The target is an HTH araC/xylS-type domain-containing protein from unclassified Acidobacteriota: MKITDFIDNHPGKVDCNLDNICKQLGLALSGRQARRVFRRAMRIGFKEYLKKSRLAFAAEQLKKTTTVPIKAIAADAGYERTAEFGRSFKSLFLLSPTEFRAVWRQNKRAA

The starting binder is a nanobody (VHH) of 119 residues: QVQLQESGGGLVQSGGSLRLSCAASRNGSSALEMGWYRQAPGNQRELVASIKFFGGPKYVDSVKGRFTISRDIAENTVYLQMNSLNPEDTAVYYCKGELVDGKELRDYWGKGTQVTVSS

Co-folded model of the target and the binder:
Amino acid sequence: MKITDFIDNHPGKVDCNLDNICKQLGLALSGRQARRVFRRAMRIGFKEYLKKSRLAFAAEQLKKTTTVPIKAIAADAGYERTAEFGRSFKSLFLLSPTEFRAVWRQNKRAA
Amino acid sequence: QVQLQESGGGLVQSGGSLRLSCAASRNGSSALEMGWYRQAPGNQRELVASIKFFGGPKYVDSVKGRFTISRDIAENTVYLQMNSLNPEDTAVYYCKGELVDGKELRDYWGKGTQVTVSS
Repeated sequence: MKITDFIDNHPGKVDCNLDNICKQLGLALSGRQARRVFRRAMRIGFKEYLKKSRLAFAAEQLKKTTTVPIKAIAADAGYERTAEFGRSFKSLFLLSPTEFRAVWRQNKRAA
Repeated sequence: QVQLQESGGGLVQSGGSLRLSCAASRNGSSALEMGWYRQAPGNQRELVASIKFFGGPKYVDSVKGRFTISRDIAENTVYLQMNSLNPEDTAVYYCKGELVDGKELRDYWGKGTQVTVSS
């Protein structure tokens, strides 16, 4: 799906306005039409997909480094407030960002 | 503990199609990555297709254009649509998922499902 490809390349920089995304991709759809098509194709709403994609992007960044502060990773994922990022991350992945990074490092060292 | 449950394998004639499914148990996190691997007798297990939360799907060259990986994010489920099957696709197909269970983040594997393609 072109919309998901666009999001997945730039999750932290994607405007949550689907009308703007459709214009950028040259799609002849209104935002309302695009939201309907998106939900039917993906079985999940656009805003929830974007939120989950941003959190998954952050999780991959947490795996890559222990030196980048959580605040910077949150900002790169499109979150203005680190506390909101932390709550949303834990809701999706069952660990705080700090716990996630520590657990990933522990698993890599044990292997 | 997280369990991956595969289904959809079986016997099919050459040129046929199968659709594999794999669901992660509900007591784990959303999967960061899910995918399919296969192992034929005498061979090493090889990646067939994988899909992350973000980024496009990946495929081994031998299945490009014939196989399609997709996911249902709400159900933590991954699918493999296998079209134009040939006998070289005969293998045990394993689901793999990267996700959190309790306080652990690790890779989980299904038990596998047999796909057999007859001439």

The site on the target is mostly helical. One side offers Y49, K52, S53, A56, E60 and K63, along with D8, M42 and the loop residues R43 and I44. The other is greasier, running from L92 and F93 through the loop residues L94 and L95 to a helical stretch bearing E99, F100, V103, W104 and N107. The nanobody starts with CDR1 against L92 to L94, CDR2 around A56 and E60, CDR3 along L95 to N107, and part of its framework by R43 and Y49.

Numbering is sequential along each chain, with no antibody scheme applied, and every substitution is in the binder. All the structures and binding outcomes here are computed, and none has been measured.

Would L32G, in CDR1, make the binder weaker or stronger than the starting design? Weaker, the prediction says. The binder's L32 rests against the target's F93 and F100, a natural pairing of a leucine with aromatic rings. With glycine there, the complex has no reliable modelled arrangement, plausibly because that hydrophobic contact is gone and the loop is floppier. The start remains our working design.

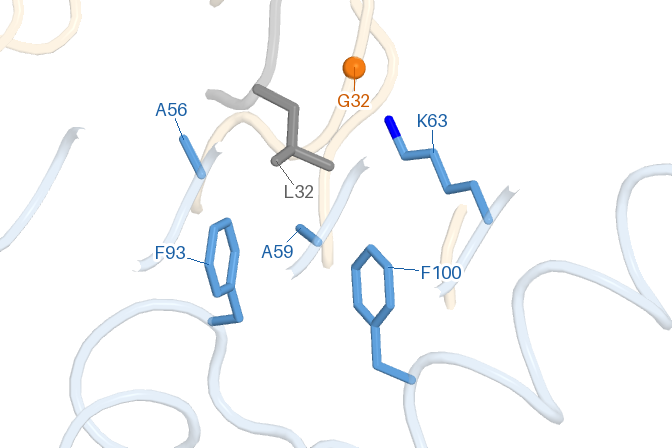
L32G is shown with the old side chain in gray, the new residue in orange, and target residues including F93 and F100 in blue. Dashes in these pictures mark polar contacts in a single prediction; the text follows the consensus of the predictions, so the two can differ.

How about L105N in CDR3: good idea or bad idea for binding? Bad idea, as predicted binding drops. The leucine lies against the target's F100 and W104, while its backbone hydrogen bonds to the target's N107. Asparagine is similar in size but polar, and the variant cannot be placed with any certainty. Burying an amide against those rings is probably a poor trade, so the leucine stays.

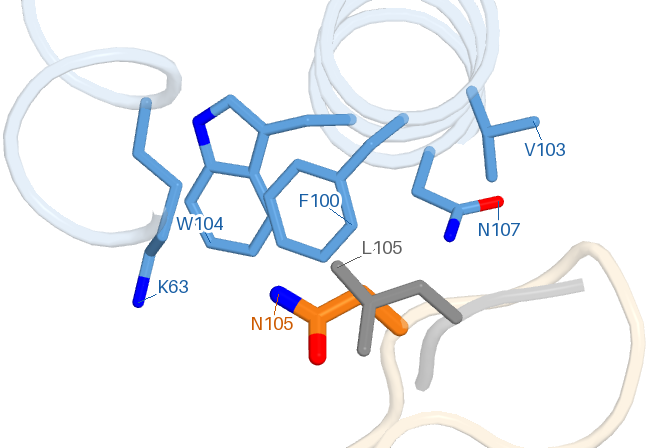
L105N is shown with the target's F100, V103, W104 and N107.

If we introduce L32Y, should we expect the binder to improve? No, expect a decline. An aromatic side chain might seem a good partner for the target's F93 and F100, but the leucine's contacts give way to an uncertain binding mode. Since glycine also fares worse, the likely reading is that this spot needs a hydrophobic side chain of about leucine's size. We keep L32.

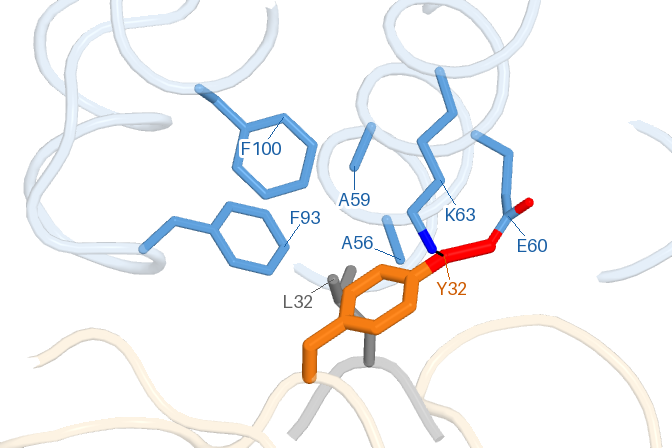
L32Y is shown with nearby target residues, including E60, F93 and F100.

Would G28Y and S29L in CDR1, together with K103H in CDR3, weaken or strengthen predicted binding? Weaken it, most likely. In the working design, G28 grazes the target's L94, S29 sits against its F93 and L94, and K103 lies on its L95 while forming a salt bridge with its E99. The variant adds bulk to CDR1 and gives up most of that positive charge, and no clear complex emerges. We can't separate the effects, and all three are dropped.

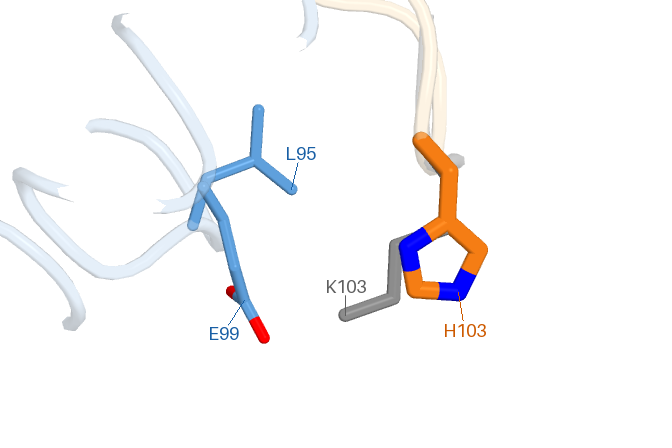
K103H is shown with the target's L95 and E99.

Is G102E, in CDR3, a good idea or a bad one? A good one, with predicted affinity rising. The glycine only brushes the target's L95, and the glutamate makes no lasting contact with the target, so the contacts don't explain the gain. Replacing a flexible glycine may steady the loop, but that is a guess. G102E joins the working design.

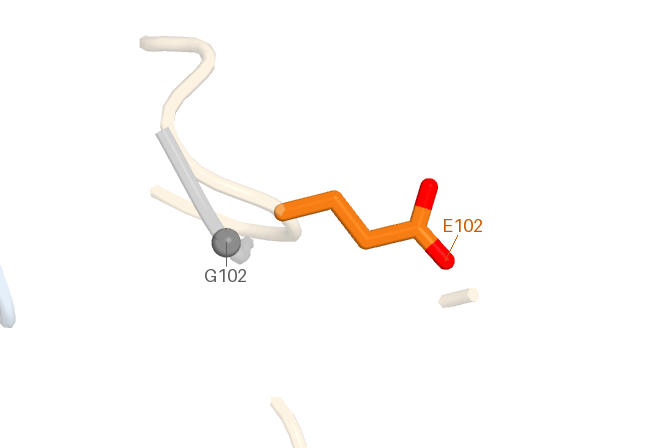
G102E is shown, with no target residue close enough to be drawn.

Should we expect an improvement from L105I? No, a decline is predicted. Isoleucine keeps the leucine's contacts with the target's F100 and W104 and the backbone hydrogen bond to N107, and it also reaches V103. The binder's E98 even gains a contact with the target's W104. Nothing here accounts for the loss, a reminder that touching more of the target need not mean a better fit. Leucine stays.

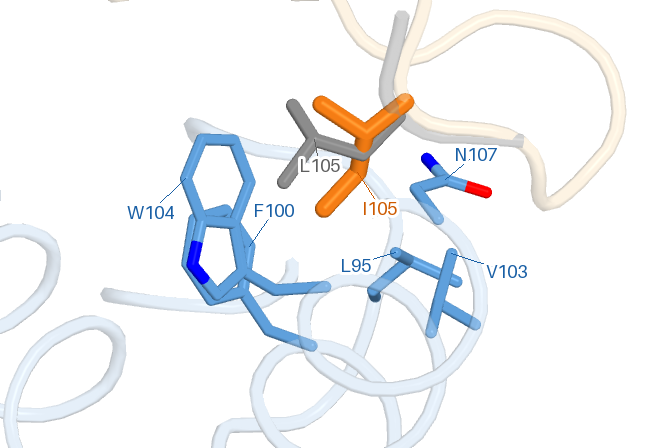
L105I is shown with the target's L95, F100, V103, W104 and N107.

Would a variant with S30L in CDR1, F53H in CDR2 and K103N in CDR3 be predicted to bind more weakly or more strongly? Much more weakly, most likely. Before the change, S30 nestles against the target's L92 with a hydrogen bond between their backbones, F53 leans on the target's K52 and A56, and K103 pairs with its E99. Afterward there is no trustworthy placement. With all three loops altered, the cause is unclear, and the working design stands.

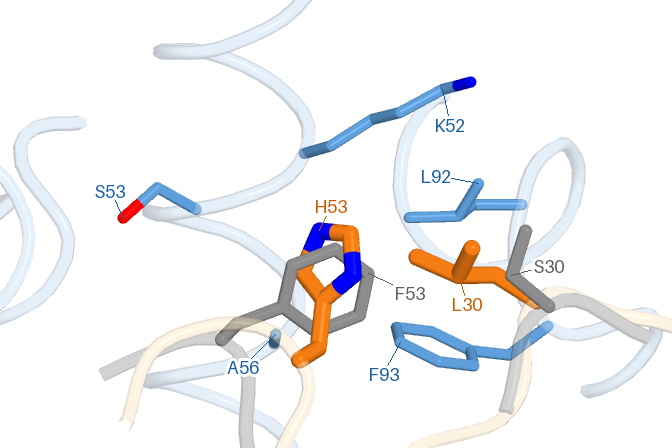
F53H and S30L are shown with the target's K52, S53, A56, L92 and F93.

And S29A by itself: good or bad for binding? Bad, with a steep predicted drop. The serine sits against the target's F93 and L94, and alanine looks like a harmless swap beside such greasy neighbors, yet the modelled complex becomes uncertain. The serine has no hydrogen bond to the target to lose. Perhaps its hydroxyl helps shape CDR1 as this design holds it, so S29 stays for now.

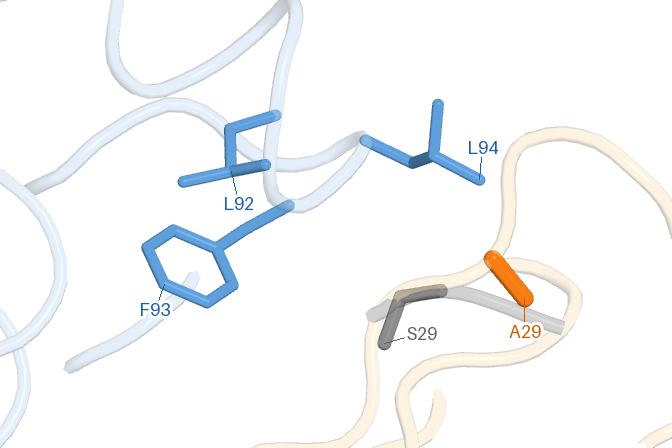
S29A is shown with the target's L92, F93 and L94.

If we combine S30T in CDR1 with L99F and E102N in CDR3, should the binder improve? No, expect a large decline. Threonine still touches the target's L92 but loses the backbone hydrogen bond, and neither CDR3 position holds a contact before or after. Elsewhere, the binder's F54 comes off the target's E60 while its L105 picks up V103. The branched threonine may sit awkwardly, though undoing the helpful glutamate at 102 could also matter. None of these is kept.

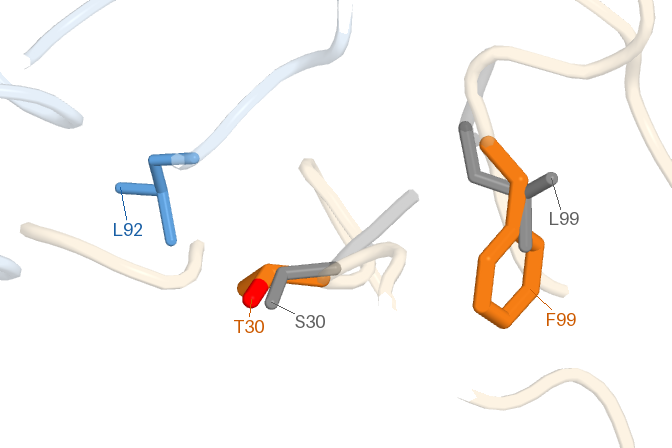
S30T and L99F are shown with the target's L92.

Would S30A and A31I in CDR1, with L99F in CDR3, make predicted binding weaker or stronger? Stronger, most likely. Position 30 trades its contact and hydrogen bond with the target's L92 for a seat against F93 and L94, which S29 largely vacates. I31 just reaches the target's F93, and F99, like the leucine before it, has no stable contact.

CDR2 shifts too. The binder's F54 gains the target's Y49 and K52, its own K52 settles against E60, and its F53 leaves A56. A small nonpolar alanine plausibly suits the greasy F93 and L94 surface, and the backbone hydrogen bond is evidently dispensable here. The credit belongs to the set, and all three enter the working design.

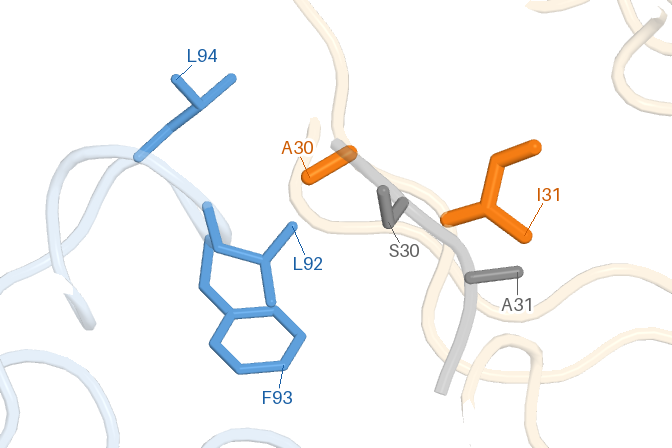
S30A and A31I are shown with the target's L92, F93 and L94.

What about three aromatics, S29W in CDR1 with E98Y and K103F in CDR3: good idea or bad? Bad, as modelled binding falls sharply. Tryptophan only skims the target's L94, just as serine does. Y98 swaps a salt bridge with the target's K63 for contact with W104, while F103 keeps L95 but loses both the salt bridge to E99 and a potentially repulsive approach to K90.

The binder's K52 gains a salt bridge with the target's E60, and framework residue R71 loses contact with Y49. The new rings may offer too little packing for what they displace, but no single culprit can be named. We discard the set.

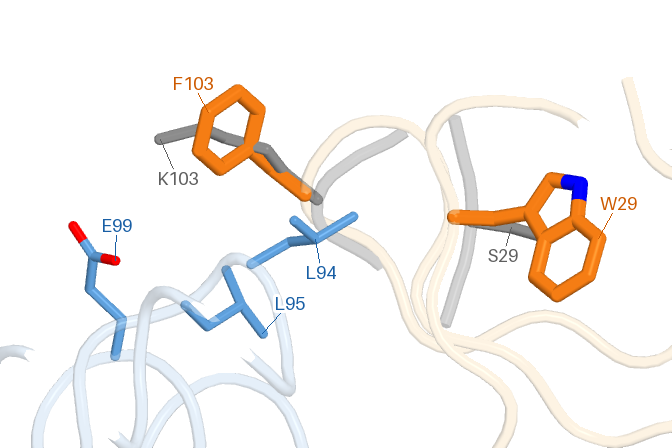
K103F and S29W are shown with the target's L94, L95 and E99.

If we introduce S29A along with E98L and L105F in CDR3, should we expect a better binder? Yes, improvement is expected. Where L105 touches the target's V103 and W104, phenylalanine spreads across L95, F100, V103, W104 and N107. L98 gives up the salt bridge to the target's K63 and only lightly meets K63 and W104, and the binder's R71 loses its packing against Y49.

A broad ring filling a hydrophobic patch is an appealing explanation, though this design doesn't isolate it. Notice that S29A, so costly earlier, is now part of a gain, perhaps because position 29 has moved to the margin and merely grazes the target's L94. All three are carried forward.

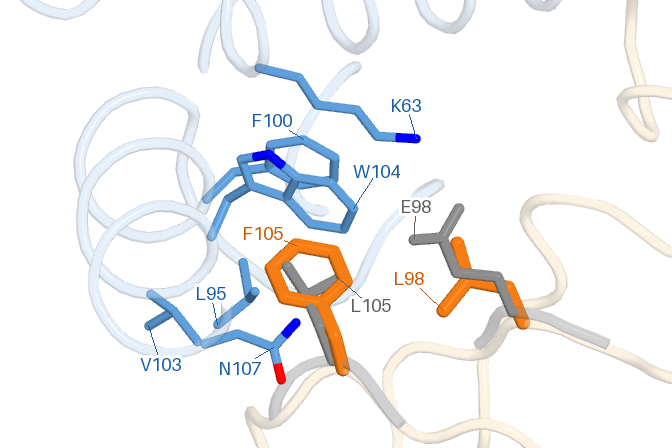
L105F and E98L are shown with the target's K63, L95, F100, V103, W104 and N107.

Would a design with A29Y, G55T and E104Y, one in each CDR, be expected to bind the target more weakly or more strongly? More weakly, by prediction. The tyrosines make only the glancing contacts of the residues they replace, 29 with the target's L94 and 104 with its V103. In CDR2, position 55 goes from brushing the target's D8 and Y49 to brushing D8 and A56.

The binder's F54 gains packing and a backbone hydrogen bond with the target's S53, but framework residue I73 loses I44. Extra bulk at the rim seems to nudge the binder without adding much grip, so the working design is unchanged.

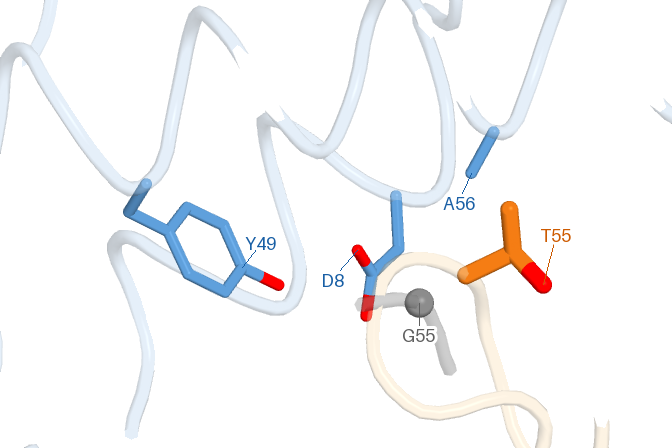
G55T is shown with the target's D8, Y49 and A56.

Is K103R good or bad for binding? Neither, really, as predicted binding holds steady. Arginine does what lysine does, laying its long chain on the target's L95 and pairing its positive charge with E99. With nothing gained, lysine stays.

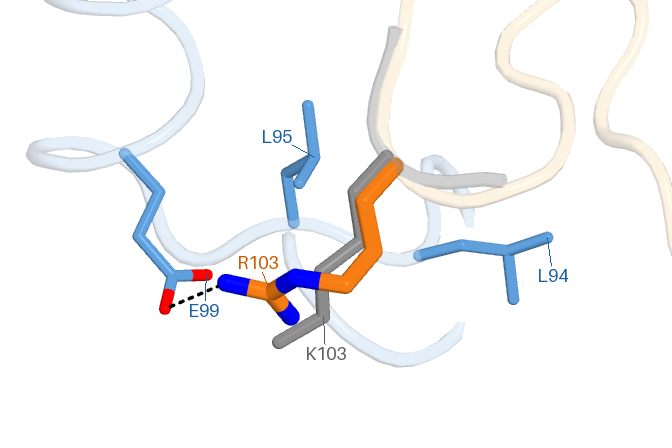
K103R is shown with the target's L94, L95 and E99.

Should F54S and G55K in CDR2, plus F105L in CDR3, be expected to help? No, expect a decline. F54 lies against the target's Y49, K52 and L92, whereas serine reaches only A56, although the binder's F53 steps in at Y49 and K52. L105 keeps the target's V103, W104 and N107 but lets go of L95 and F100.

The new K55 lands near the target's K64, and the binder's K52 loses its packing on E60 and comes near K63, putting positive charges together in both places. The binder's R71 also loses a hydrogen bond to the target's Y49. Thinner packing and repulsion could both contribute, and we keep none of these substitutions.

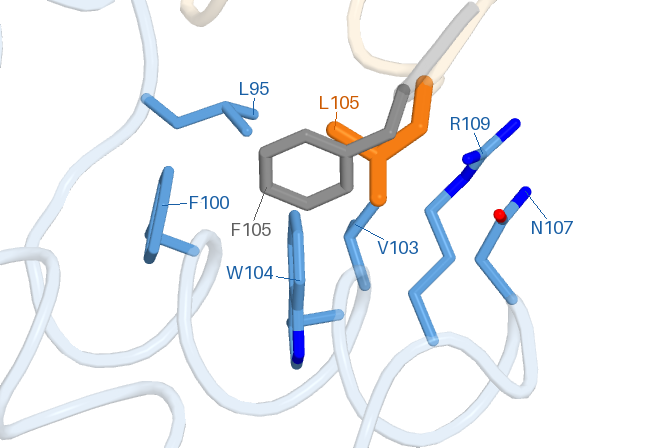
F105L is shown with the target's L95, F100, V103, W104, N107 and R109.

Would K103N alone make modelled binding weaker or stronger? Probably neither, as the two come out roughly equal. Asparagine keeps the contact with the target's L95 and loses the salt bridge to E99. That bridge therefore seems to add little in this design, perhaps because water competes well for such charges. It also cautions against blaming position 103 for the earlier combined losses. The working design keeps its lysine.

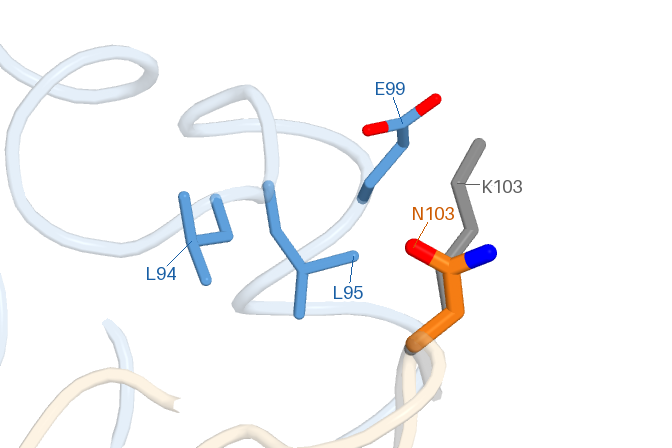
K103N is shown with the target's L94, L95 and E99.

How about F105D: good idea or bad? Bad, and predicted binding plunges. The ring that covers the target's L95, F100, V103, W104 and N107 becomes a short, charged side chain, and the binder no longer has a well-defined position. Burying a carboxylate in that patch would mean stripping away its water for little return, which fits the earlier result with asparagine here. F105 stays.

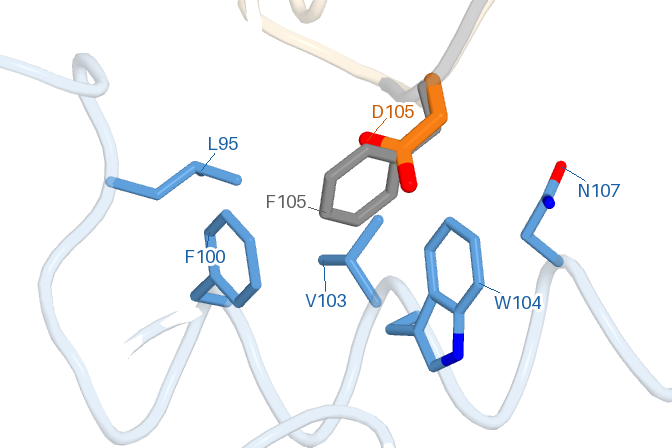
F105D, laid onto the earlier design's pose, is shown with the target's L95, F100, V103, W104 and N107.

If we introduce L32T, L98I and F105S, should the binder improve? No, expect a severe decline. L98 has only slight contact with the target's K63 and W104, but L32 and F105 both press on its F100, with L32 also on F93. Each of those two becomes smaller and more polar, and no dependable complex results. The single substitutions at 32 and 105 make them the likelier causes, though L98I can't be cleared. The set is dropped.

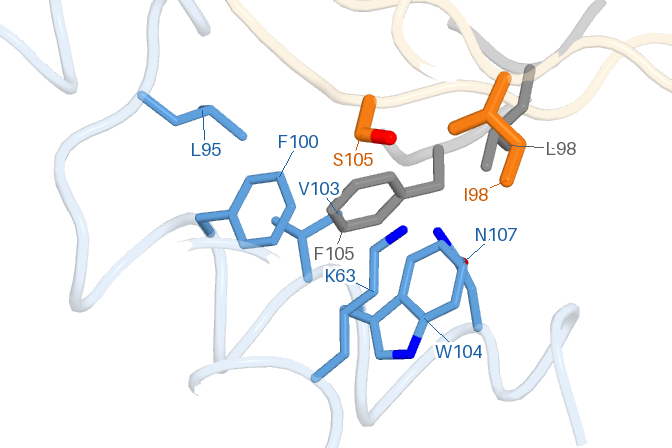
F105S and L98I are shown with the target's K63, L95, F100, V103, W104 and N107.

Would D101A, E104Q and F105I, all in CDR3, weaken or strengthen computed binding? Probably neither, with the prediction about level. Position 101 has no persistent contact either way, and Q104 skims the target's V103, as glutamate does, along with N107. I105 covers the target's L95, F100, V103 and W104 and makes a backbone hydrogen bond to N107, while the binder's V100 gains F93.

Isoleucine does worse than leucine in the earlier design, yet here it stands in for phenylalanine. The best shape at 105 seems to depend on the residues around it, and the working design stays as it is.

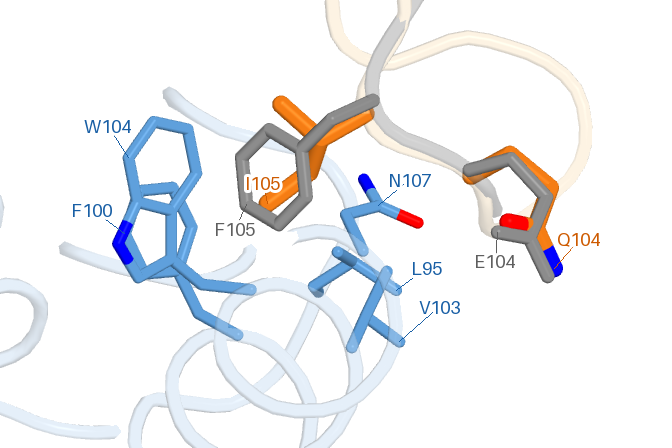
F105I and E104Q are shown with the target's L95, F100, V103, W104 and N107.

The best design overall carries S29A, S30A, A31I, E98L, L99F, G102E and L105F. It is predicted to bind far better than the start, with a confidently modelled interface.

Its sequence is: QVQLQESGGGLVQSGGSLRLSCAASRNGAAILEMGWYRQAPGNQRELVASIKFFGGPKYVDSVKGRFTISRDIAENTVYLQMNSLNPEDTAVYYCKGLFVDEKEFRDYWGKGTQVTVSS

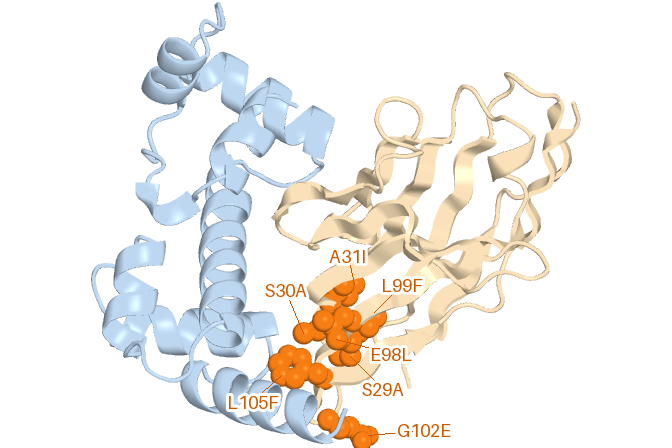
The whole final complex is shown with the target in pale blue, the binder in pale orange, and the side chains that differ from the start as orange spheres.

So what does this target want? The predictions favor hydrophobic cover for its F93, L95, F100, V103 and W104, supplied chiefly by binder positions 32 and 105. They favor leucine at 32, where both glycine and tyrosine fall short, and a sizeable nonpolar residue at 105, with phenylalanine in the best design and isoleucine workable in the right company. A small alanine at 30 sits against the target's F93 and L94, and the binder's V100 and K103 rest on L95, with the charge at 103 apparently optional.

On the other side of the site, the favored design lays F54 against the target's Y49, K52 and L92 and pairs its own K52 with E60. From the framework, R71 hydrogen bonds to the target's Y49, D72 forms a salt bridge with R43, and I73 lies against I44 and Y49. None of these positions is varied alone, so their individual worth is uncertain.

Above all, the predictions argue against polar or charged residues at 105 and against shrinking or enlarging L32. More tentatively, they discourage bulky residues at 29 and new positive charge near the target's K63 and K64. They also favor rechecking a substitution whenever its neighbors change, since the same one can hurt in one design and be part of a gain in another.